A nanobody against a Patescibacteria plasmid stabilization protein

The starting design was a nanobody of 126 residues, modelled with its CDR2 loop against helical parts of its target and its CDR3 loop alongside the target's first strand. The target was a plasmid stabilization protein from the Patescibacteria group, or possibly one domain of it.

Target sequence: MILRITKKASKKISKLETSISKQISIEILKLSQNPYSSQSKKLQSTENKYRIRIGSFRVIYKIDTQNKIISILRVADRKDIYRG

Starting nanobody: EVQLVESGGGLVQPGGSLRLSCAASGRISDFNNVAWYRQAPGKGRELVAGILLRHAINYADSVKGRFTISRDNAKNTLYLQMNSLRPEDTAVYYCVATDPDTDDFEYGNSDSFGYWGQGTLVTVSS

Here is the predicted structure of the unmutated complex.
């Protein structure tokens, strides 16, 4: 599948501590090869949006099965309840 | 300004090996994504191997187990070790990197890479 990564997600990953940044990058690549991980959770707010947990971080992604695209939308720390 | 210069291409027999090098004028470690693309005569550009988000290594299915991508940040060089070469590997090979100002990045789409070397020719023939 084609892997799309937003500028926001890419920047967030690049600012993280090296070991967690590496782990997140490897897991993102794994999603492009198999997007339906047993560790993924489908989000109820939108269709075809998923979340995978990596340490204290969550990776939010979207699957477009018709075009075979996985879009990494956001990487967020679980503790960051962001109002905007 | 960033310049990428490939070297190490040449003529090799099937089953042979080559090591491609890509020297960068800027810091190659500053790029989130670096890769090797290839273009065979009459074909489109094909991703061969990449290092995504500075850490995650990916290979095209056609080269898995035969090619190895690596990066030496001290020498500021990206490498592609090519073993068990086949005639189908004949192509111009390009070293590429993402432009850090790109809004979104799409891995597997050559348009997402803003910096391209001039290419080095690999010919695999009897």
């Amino acid at each position: 599948m084609i892997l799309r990564i937003t500028k926001k997600a890419s920047k967030k990953i690049s600012k993280l501590e090296t070991s967690i940044s590496k782990q997140i990058s490897i897991e993102i690549l794994k999603l492009s090869q198999n997007p339906y991980s047993s560790q993924s959770k489908k989000l109820q707010s939108t269709e075809n949006k998923y979340r995978i947990r990596i340490g204290s971080f969550r990776v939010i992604y979207k699957i477009d099965t018709q075009n075979k695209i996985i879009s990494i939308l956001r990487v967020a720390d679980r503790k960051d309840i962001y109002r905007g | 300004e960033v310049q990428l210069v490939e070297s190490g291409g040449g003529l090799v027999q099937p089953g042979g090996s080559l090591r491609l090098s890509c020297a960068a004028s800027g810091r190659i470690s500053d790029f989130n994504n670096v890769a090797w693309y290839r273009q065979a005569p009459g074909k489109g550009r094909e991703l061969v191997a990449g290092i995504l988000l500075r850490h995650a290594i990916n290979y095209a299915d056609s080269v898995k187990g035969r090619f190895t991508i690596s990066r030496d940040n001290a020498k500021n060089t990206l490498y592609l070790q090519m073993n068990s070469l086949r005639p189908e590997d004949t192509a111009v090979y390009y070293c590429v990197a993402t432009d850090p100002d790109t809004d979104d990045f799409e891995y597997g789409n050559s348009d997402s890479f803003g910096y391209w070397g001039q290419g080095t020719l690999v010919t695999v023939s009897s």

All structures and changes in binding described here were predicted, and none was measured. Residues are numbered sequentially along each chain, not by an antibody scheme.

In CDR3, Asp103, Phe105 and Tyr107 formed main-chain hydrogen bonds with target Lys7, Ile5 and Leu3 respectively, as neighbouring strands do in a sheet, and Glu106 made a salt bridge with target Arg4. In CDR2, Leu53 rested against target Ile5, Ser25 and Ile28, while His55, Ala56 and Asn58 lay along the target helix from Ser21 to Leu29. CDR1 supplied a hydrogen bond from Asn32 to target Ser10. Each mutant was made from, and compared with, the best design so far, called the working design.

When Asn58→Ile in CDR2 and Glu106→Ala in CDR3 were put into the binder, predicted affinity fell. Asn58 had lain against target Leu29, and Glu106 had touched target Ile2 while pairing with Arg4. Alanine cannot form a salt bridge, but the mutant gave no reliable structure of the complex, and the loss could not be assigned to either replacement from this pair alone.

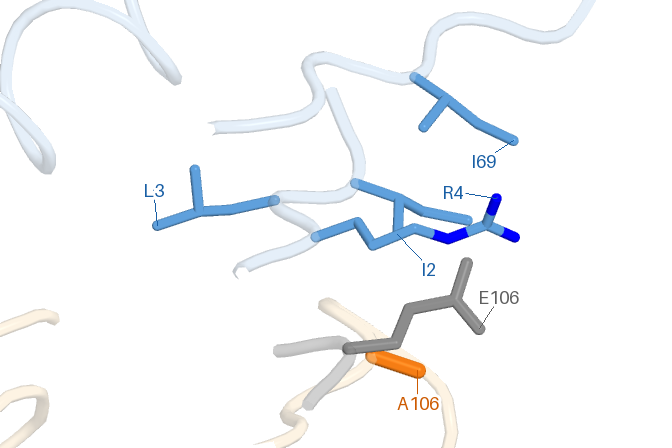
Glu106→Ala, laid onto the earlier pose near target Ile2, Leu3 and Arg4, with the old side chain gray, the new one orange and target residues blue. Each close-up shows one of several predicted models, with close polar atoms joined by dashes; the text follows the consensus of the predictions, so the two can differ.

The Phe105→Glu mutant was expected to bind far less avidly than the working design. Phe105 sat midway along the paired stretch of CDR3, its backbone bonded to target Ile5. The mutant could not be placed with confidence, but a carboxylate is costly to remove from water and would plausibly be a poor neighbour for isoleucine.

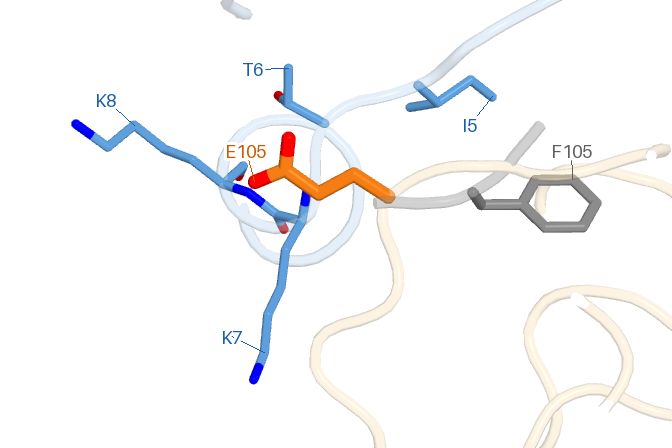
Phe105→Glu, laid onto the earlier pose, with target Ile5, Thr6, Lys7 and Lys8.

After Phe105→Leu and Tyr107→Phe, computed binding was reduced. Both original residues had paired with the target strand, and Tyr107 had also leaned on target Leu3. The replacements removed an aromatic ring at one site and a hydroxyl at the other. With the binding geometry uncertain, it was unclear which of these conservative changes mattered.

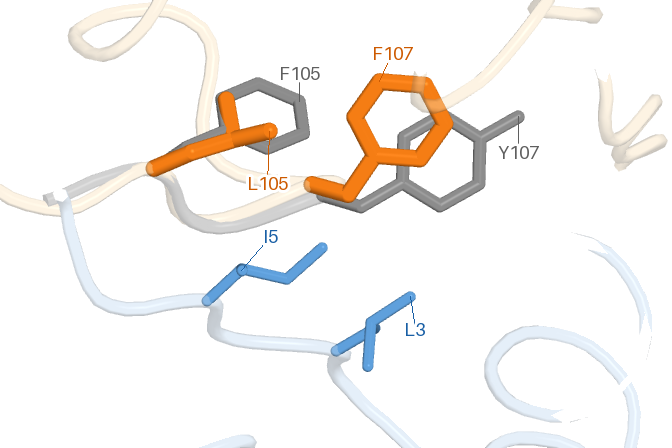
Phe105→Leu and Tyr107→Phe, with target Leu3 and Ile5.

With Phe105→Ser in the binder, predicted affinity dropped steeply. Serine could in principle make the same main-chain bond to target Ile5, yet no dependable pose emerged. This suggested that the side chain mattered too, perhaps because nonpolar bulk sheltered the paired backbones from water.

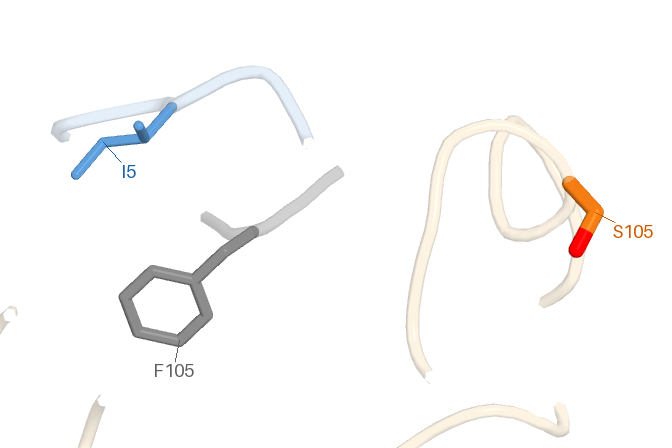
Phe105→Ser, superimposed on the earlier pose beside target Ile5.

The Phe105→Trp mutant was predicted to bind less avidly than the working design. Tryptophan preserved aromatic character at the position facing target Ile5, which may be why it cost less than glutamate or serine. Its placement was uncertain, however, and the contacts did not show why it fell short of phenylalanine in this design.

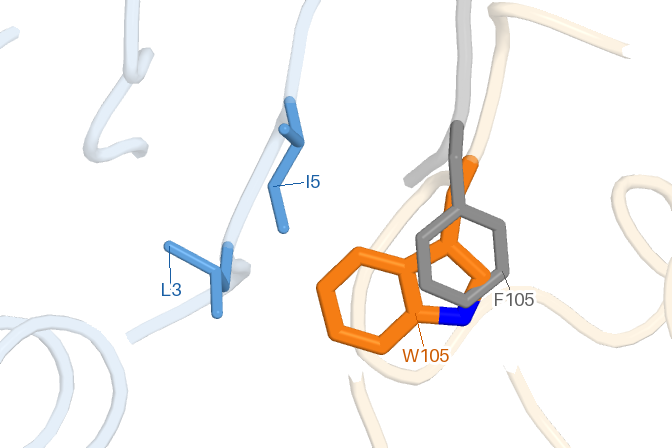
Phe105→Trp, laid onto the earlier pose, with target Leu3 and Ile5.

Modelled binding after Arg54→Ile was weaker. This CDR2 arginine had only grazed target Ser14, and the mutant had no well-defined pose, so lost contact offered little explanation. Isoleucine branches at its β-carbon, close to the backbone, and may have suited the shape of the loop poorly.

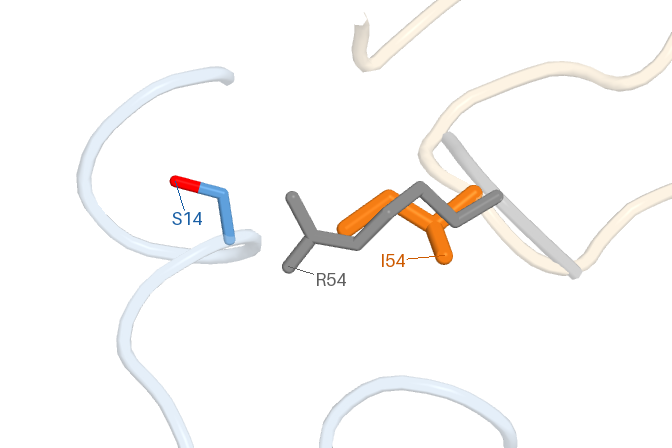
Arg54→Ile, with target Ser14.

When Asn58→Ile was introduced alone, predicted affinity fell sharply. Asn58 had rested on target Leu29, seemingly a natural partner for isoleucine, but the mutant could not be seated reliably. The small polar amide may have been better suited to this edge of the interface. Why the same replacement had cost less alongside Glu106→Ala remained unexplained.

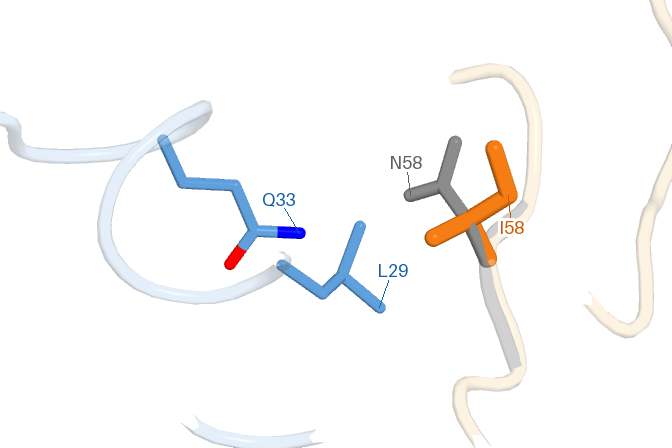
Asn58→Ile, superimposed on the earlier pose near target Leu29 and Gln33.

The mutant carrying His55→Asp and Glu106→Val was expected to bind much less avidly than the working design. His55 had covered target Ser21, Lys22 and Ser25, and Glu106 had supplied the countercharge to target Arg4. Giving up both the ring and the salt bridge could have loosened CDR2 and CDR3 together, although there was no trustworthy structure to confirm it.

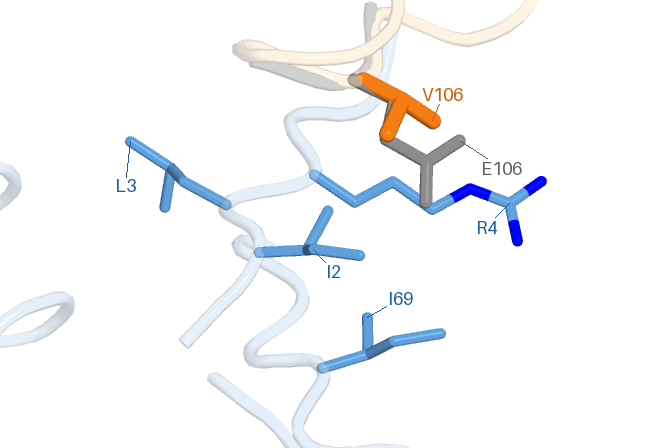
Glu106→Val, with target Ile2, Leu3, Arg4 and Ile69.

After Ala56→Met and Ile57→Thr in CDR2, computed binding was greatly reduced. Ala56 had fitted against target Ser25 and Leu29, whereas Ile57 had scarcely reached Leu29. Methionine may have been too long for a space that held a methyl group, but the pose was unresolved and the threonine could also have contributed.

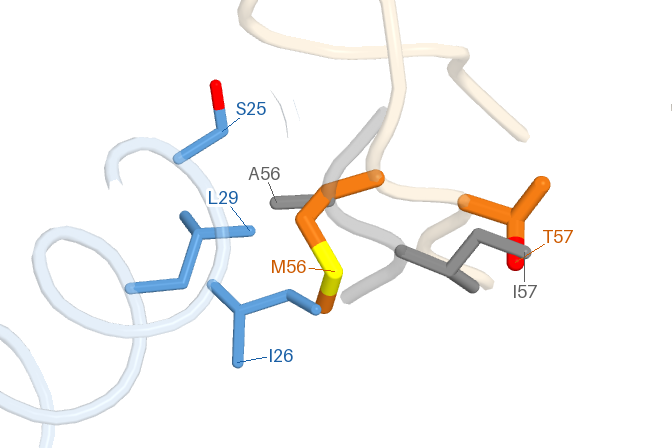
Ala56→Met and Ile57→Thr, with target Ser25, Ile26 and Leu29.

Putting Arg54→Thr into the binder lowered predicted affinity by a wide margin. The arginine's faint contact with target Ser14 again seemed too little to account for the loss, and the mutant's position was uncertain. Threonine is polar but shares isoleucine's β-branch, which hinted at a problem of loop shape.

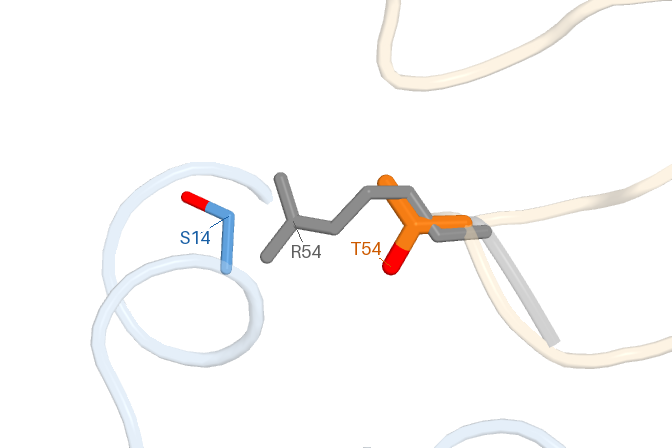
Arg54→Thr, with target Ser14.

The Leu52→Val mutant was predicted to bind more avidly than the working design, and took its place. Leu52, in CDR2, had lightly touched target Leu3, Ser25 and Leu29. Valine kept only the marginal contacts with Leu3 and Ser25, and binder Tyr107 ceased to pack against target Leu3. The contacts therefore did not explain the gain, though a shorter side chain may have let the loop settle more comfortably.

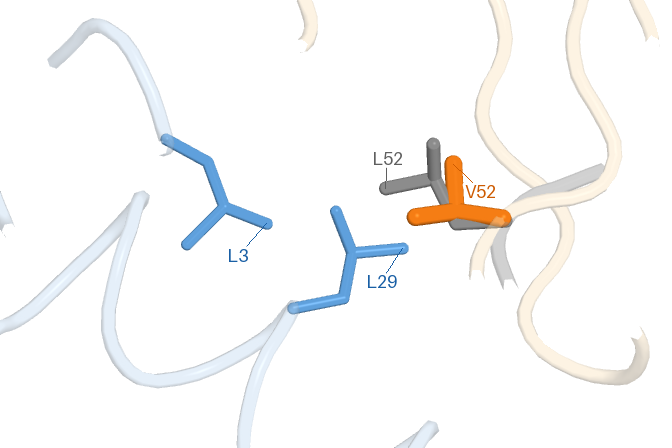
Leu52→Val, with target Leu3 and Leu29.

Modelled binding after Asn58→Lys was much weaker. A long, charged side chain replaced the compact amide beside target Leu29, and no convincing pose resulted. Since both lysine and isoleucine had fared badly, the position appeared to favor something particular to asparagine, perhaps its combination of small size and neutral polarity.

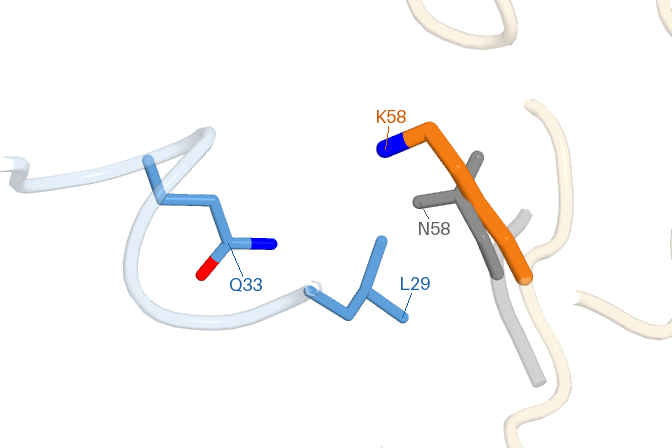
Asn58→Lys, with target Leu29 and Gln33.

When Asp101→Asn and Asp104→Tyr were put into CDR3, predicted affinity rose. The backbone of Asp101 had formed a hydrogen bond with target Lys7, which Asn101 only brushed. Asp104 had touched target Thr6 and bonded to the backbone of Lys7; Tyr104 gave up that bond but lay against both Arg4 and Thr6. A broad aromatic face may have repaid the lost polar bonds, although neither replacement was tested alone. Both joined Val52 in the working design.

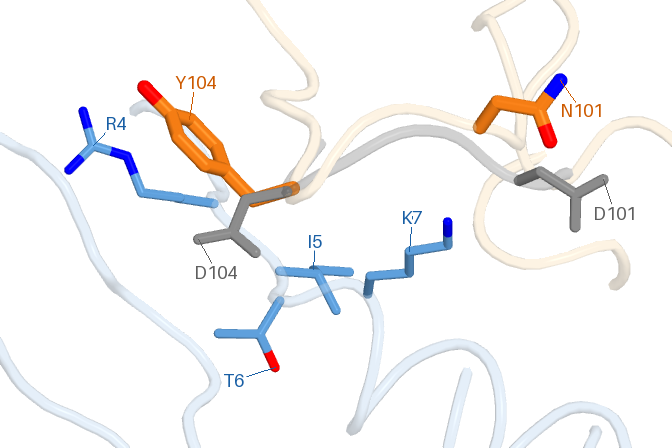
Asp104→Tyr and Asp101→Asn, with target Arg4, Ile5, Thr6 and Lys7.

Made on this background, the Phe105→Trp mutant was expected to bind about as well as the working design. Phe105 by now packed against target Ile5 and Ser10, and tryptophan preserved those contacts and the main-chain bond. It also gained a hydrogen bond to Ser10 while binder Asn32 lost its own, possibly an even exchange. Phenylalanine was retained, but the contrast with the earlier tryptophan mutant showed that a replacement's effect could depend on the rest of the binder.

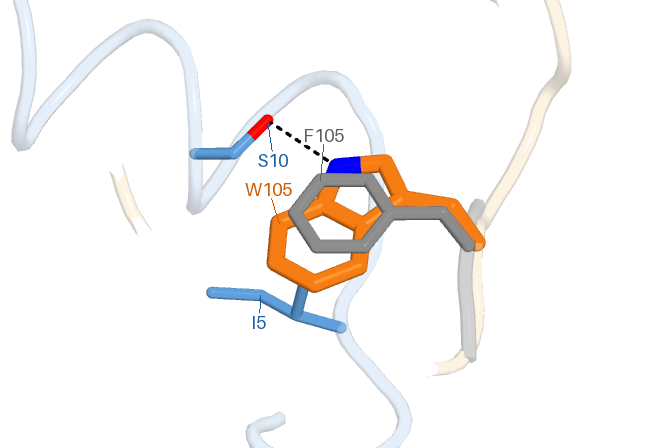
Phe105→Trp, with target Ile5 and Ser10.

After Asn33→Phe, computed binding improved. This CDR1 asparagine had made no lasting contact with the target, whereas the phenyl ring reached target Leu3 and Ile5. Covering these aliphatic side chains probably buried nonpolar surface that the amide had left unused. Elsewhere, binder His55 gained a hydrogen bond to target Ser21, and target Lys7 acquired both a bond to the backbone of binder Pro100 and packing from Phe105. Phe33 was carried into the working design.

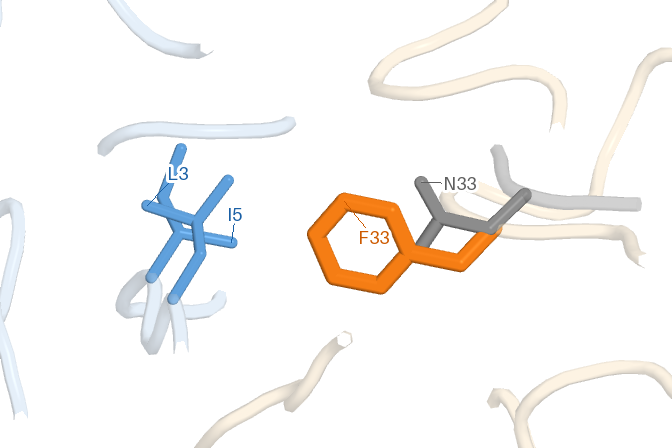
Asn33→Phe, with target Leu3 and Ile5.

With Arg54→Asn in the binder, predicted affinity held roughly steady. Arginine had skimmed target Ser10 and Ser14, and asparagine made no persistent contact, so neither the charge nor those contacts seemed necessary. Asparagine lacks a β-branch, consistent with a conformational reason for the isoleucine and threonine results, though the background had also changed. Arg54 stayed.

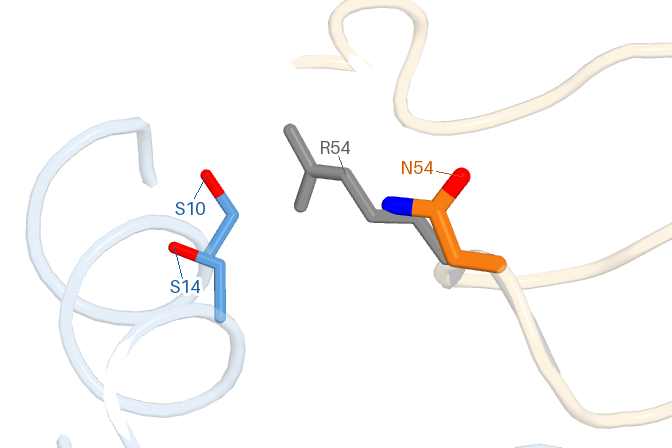
Arg54→Asn, with target Ser10 and Ser14.

The Ile57→Leu mutant was predicted to bind about as avidly as the working design. Either isomer made only glancing contact with target Leu29, so moving the branch of this CDR2 side chain presumably changed little at the interface. Isoleucine was kept.

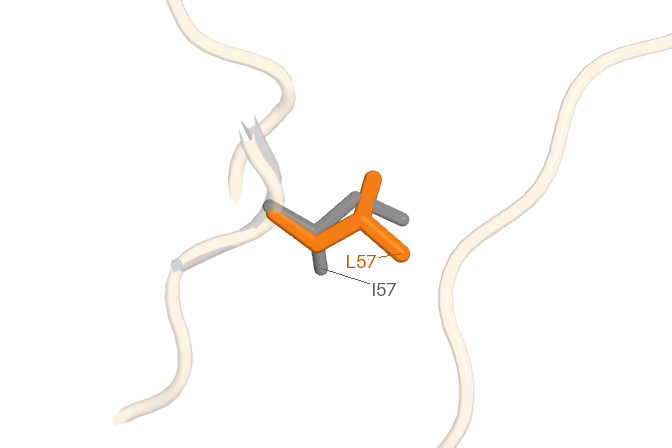
Ile57→Leu, with no target residue near enough to be drawn.

Modelled binding after Phe105→Ser and Asn109→Val in CDR3 was severely reduced, and the nanobody shifted on the target. Ser105 kept neither the main-chain bond to target Ile5 nor the packing against Ile5, Lys7 and Ser10. Residue 109 moved from target Ile2 to Lys62 and Asp64. Binder Phe33 and Leu53 both left target Ile5, and Leu53 lost its backbone bond to Ser25. New contacts evidently did not compensate: binder Phe33 met target Leu29, and binder Asn32 and Tyr37 bonded to the target backbone at Ile5 and Met1. Serine had been damaging alone and was a likely cause, though valine may have shared in the loss.

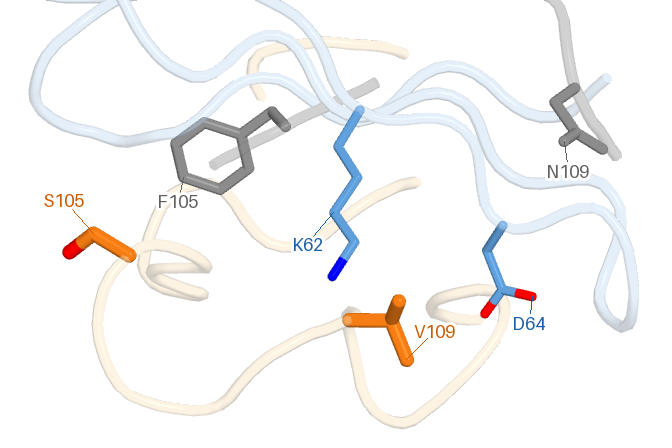
Phe105→Ser and Asn109→Val, with the old binder laid onto the new pose near target Lys62 and Asp64.

When Phe105→Met was introduced, predicted affinity stayed about the same. Methionine maintained the backbone bond and the packing at target Ile5, although packing against Lys7 and Ser10 disappeared, as did the bond from binder Pro100 to target Lys7. A long nonpolar side chain on Ile5 thus seemed sufficient in this background, even without a ring. The working design kept phenylalanine.

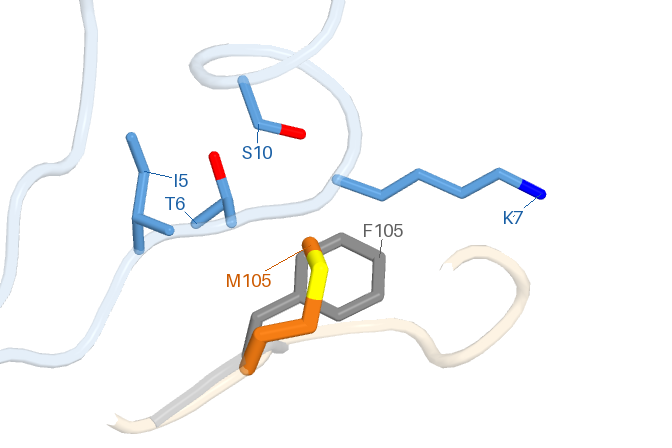
Phe105→Met, with target Ile5, Thr6, Lys7 and Ser10.

The best design overall carried Leu52→Val, Asp101→Asn, Asp104→Tyr and Asn33→Phe. It was predicted to bind far better than the starting nanobody, and its interface was modelled with confidence.

Final nanobody: EVQLVESGGGLVQPGGSLRLSCAASGRISDFNFVAWYRQAPGKGRELVAGIVLRHAINYADSVKGRFTISRDNAKNTLYLQMNSLRPEDTAVYYCVATDPNTDYFEYGNSDSFGYWGQGTLVTVSS

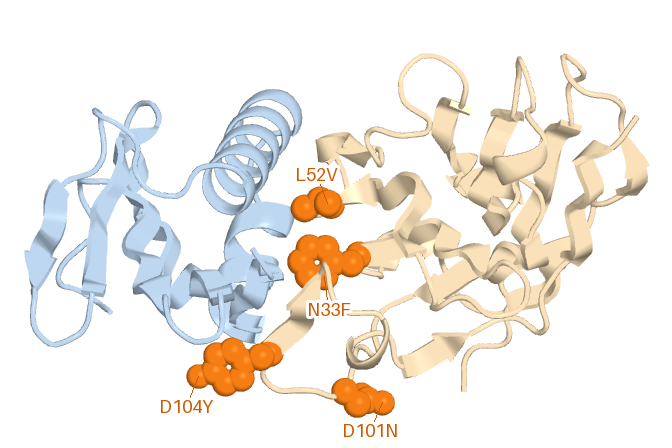
The whole final complex, with the target pale blue, the binder pale orange and the side chains that differ from the start as orange spheres.

The predictions favored a binder that paired its backbone with the target's first strand, through CDR3 residues 103, 105 and 107, and covered that strand's side chains. Target Ile5 was central, shared by binder Phe33, Leu53 and Phe105. Position 33 benefited from an aromatic ring, and position 105 called for a large, mainly nonpolar side chain, with tryptophan and methionine matching phenylalanine in the improved backgrounds. Target Arg4 was met by the charge of Glu106 and the ring of Tyr104, although neither position was varied alone.

Along the target helix, the predictions favored a CDR2 with valine at 52, Leu53, His55 and the small Ala56 left in place, and asparagine at 58. Asparagine at 54 and leucine at 57 were tolerated without benefit. The replacements to avoid were glutamate or serine at 105, isoleucine or lysine at 58 and β-branched residues at 54, along with, on the weaker evidence of double mutants, aspartate at 55, added bulk at 56 and loss of the acid at 106.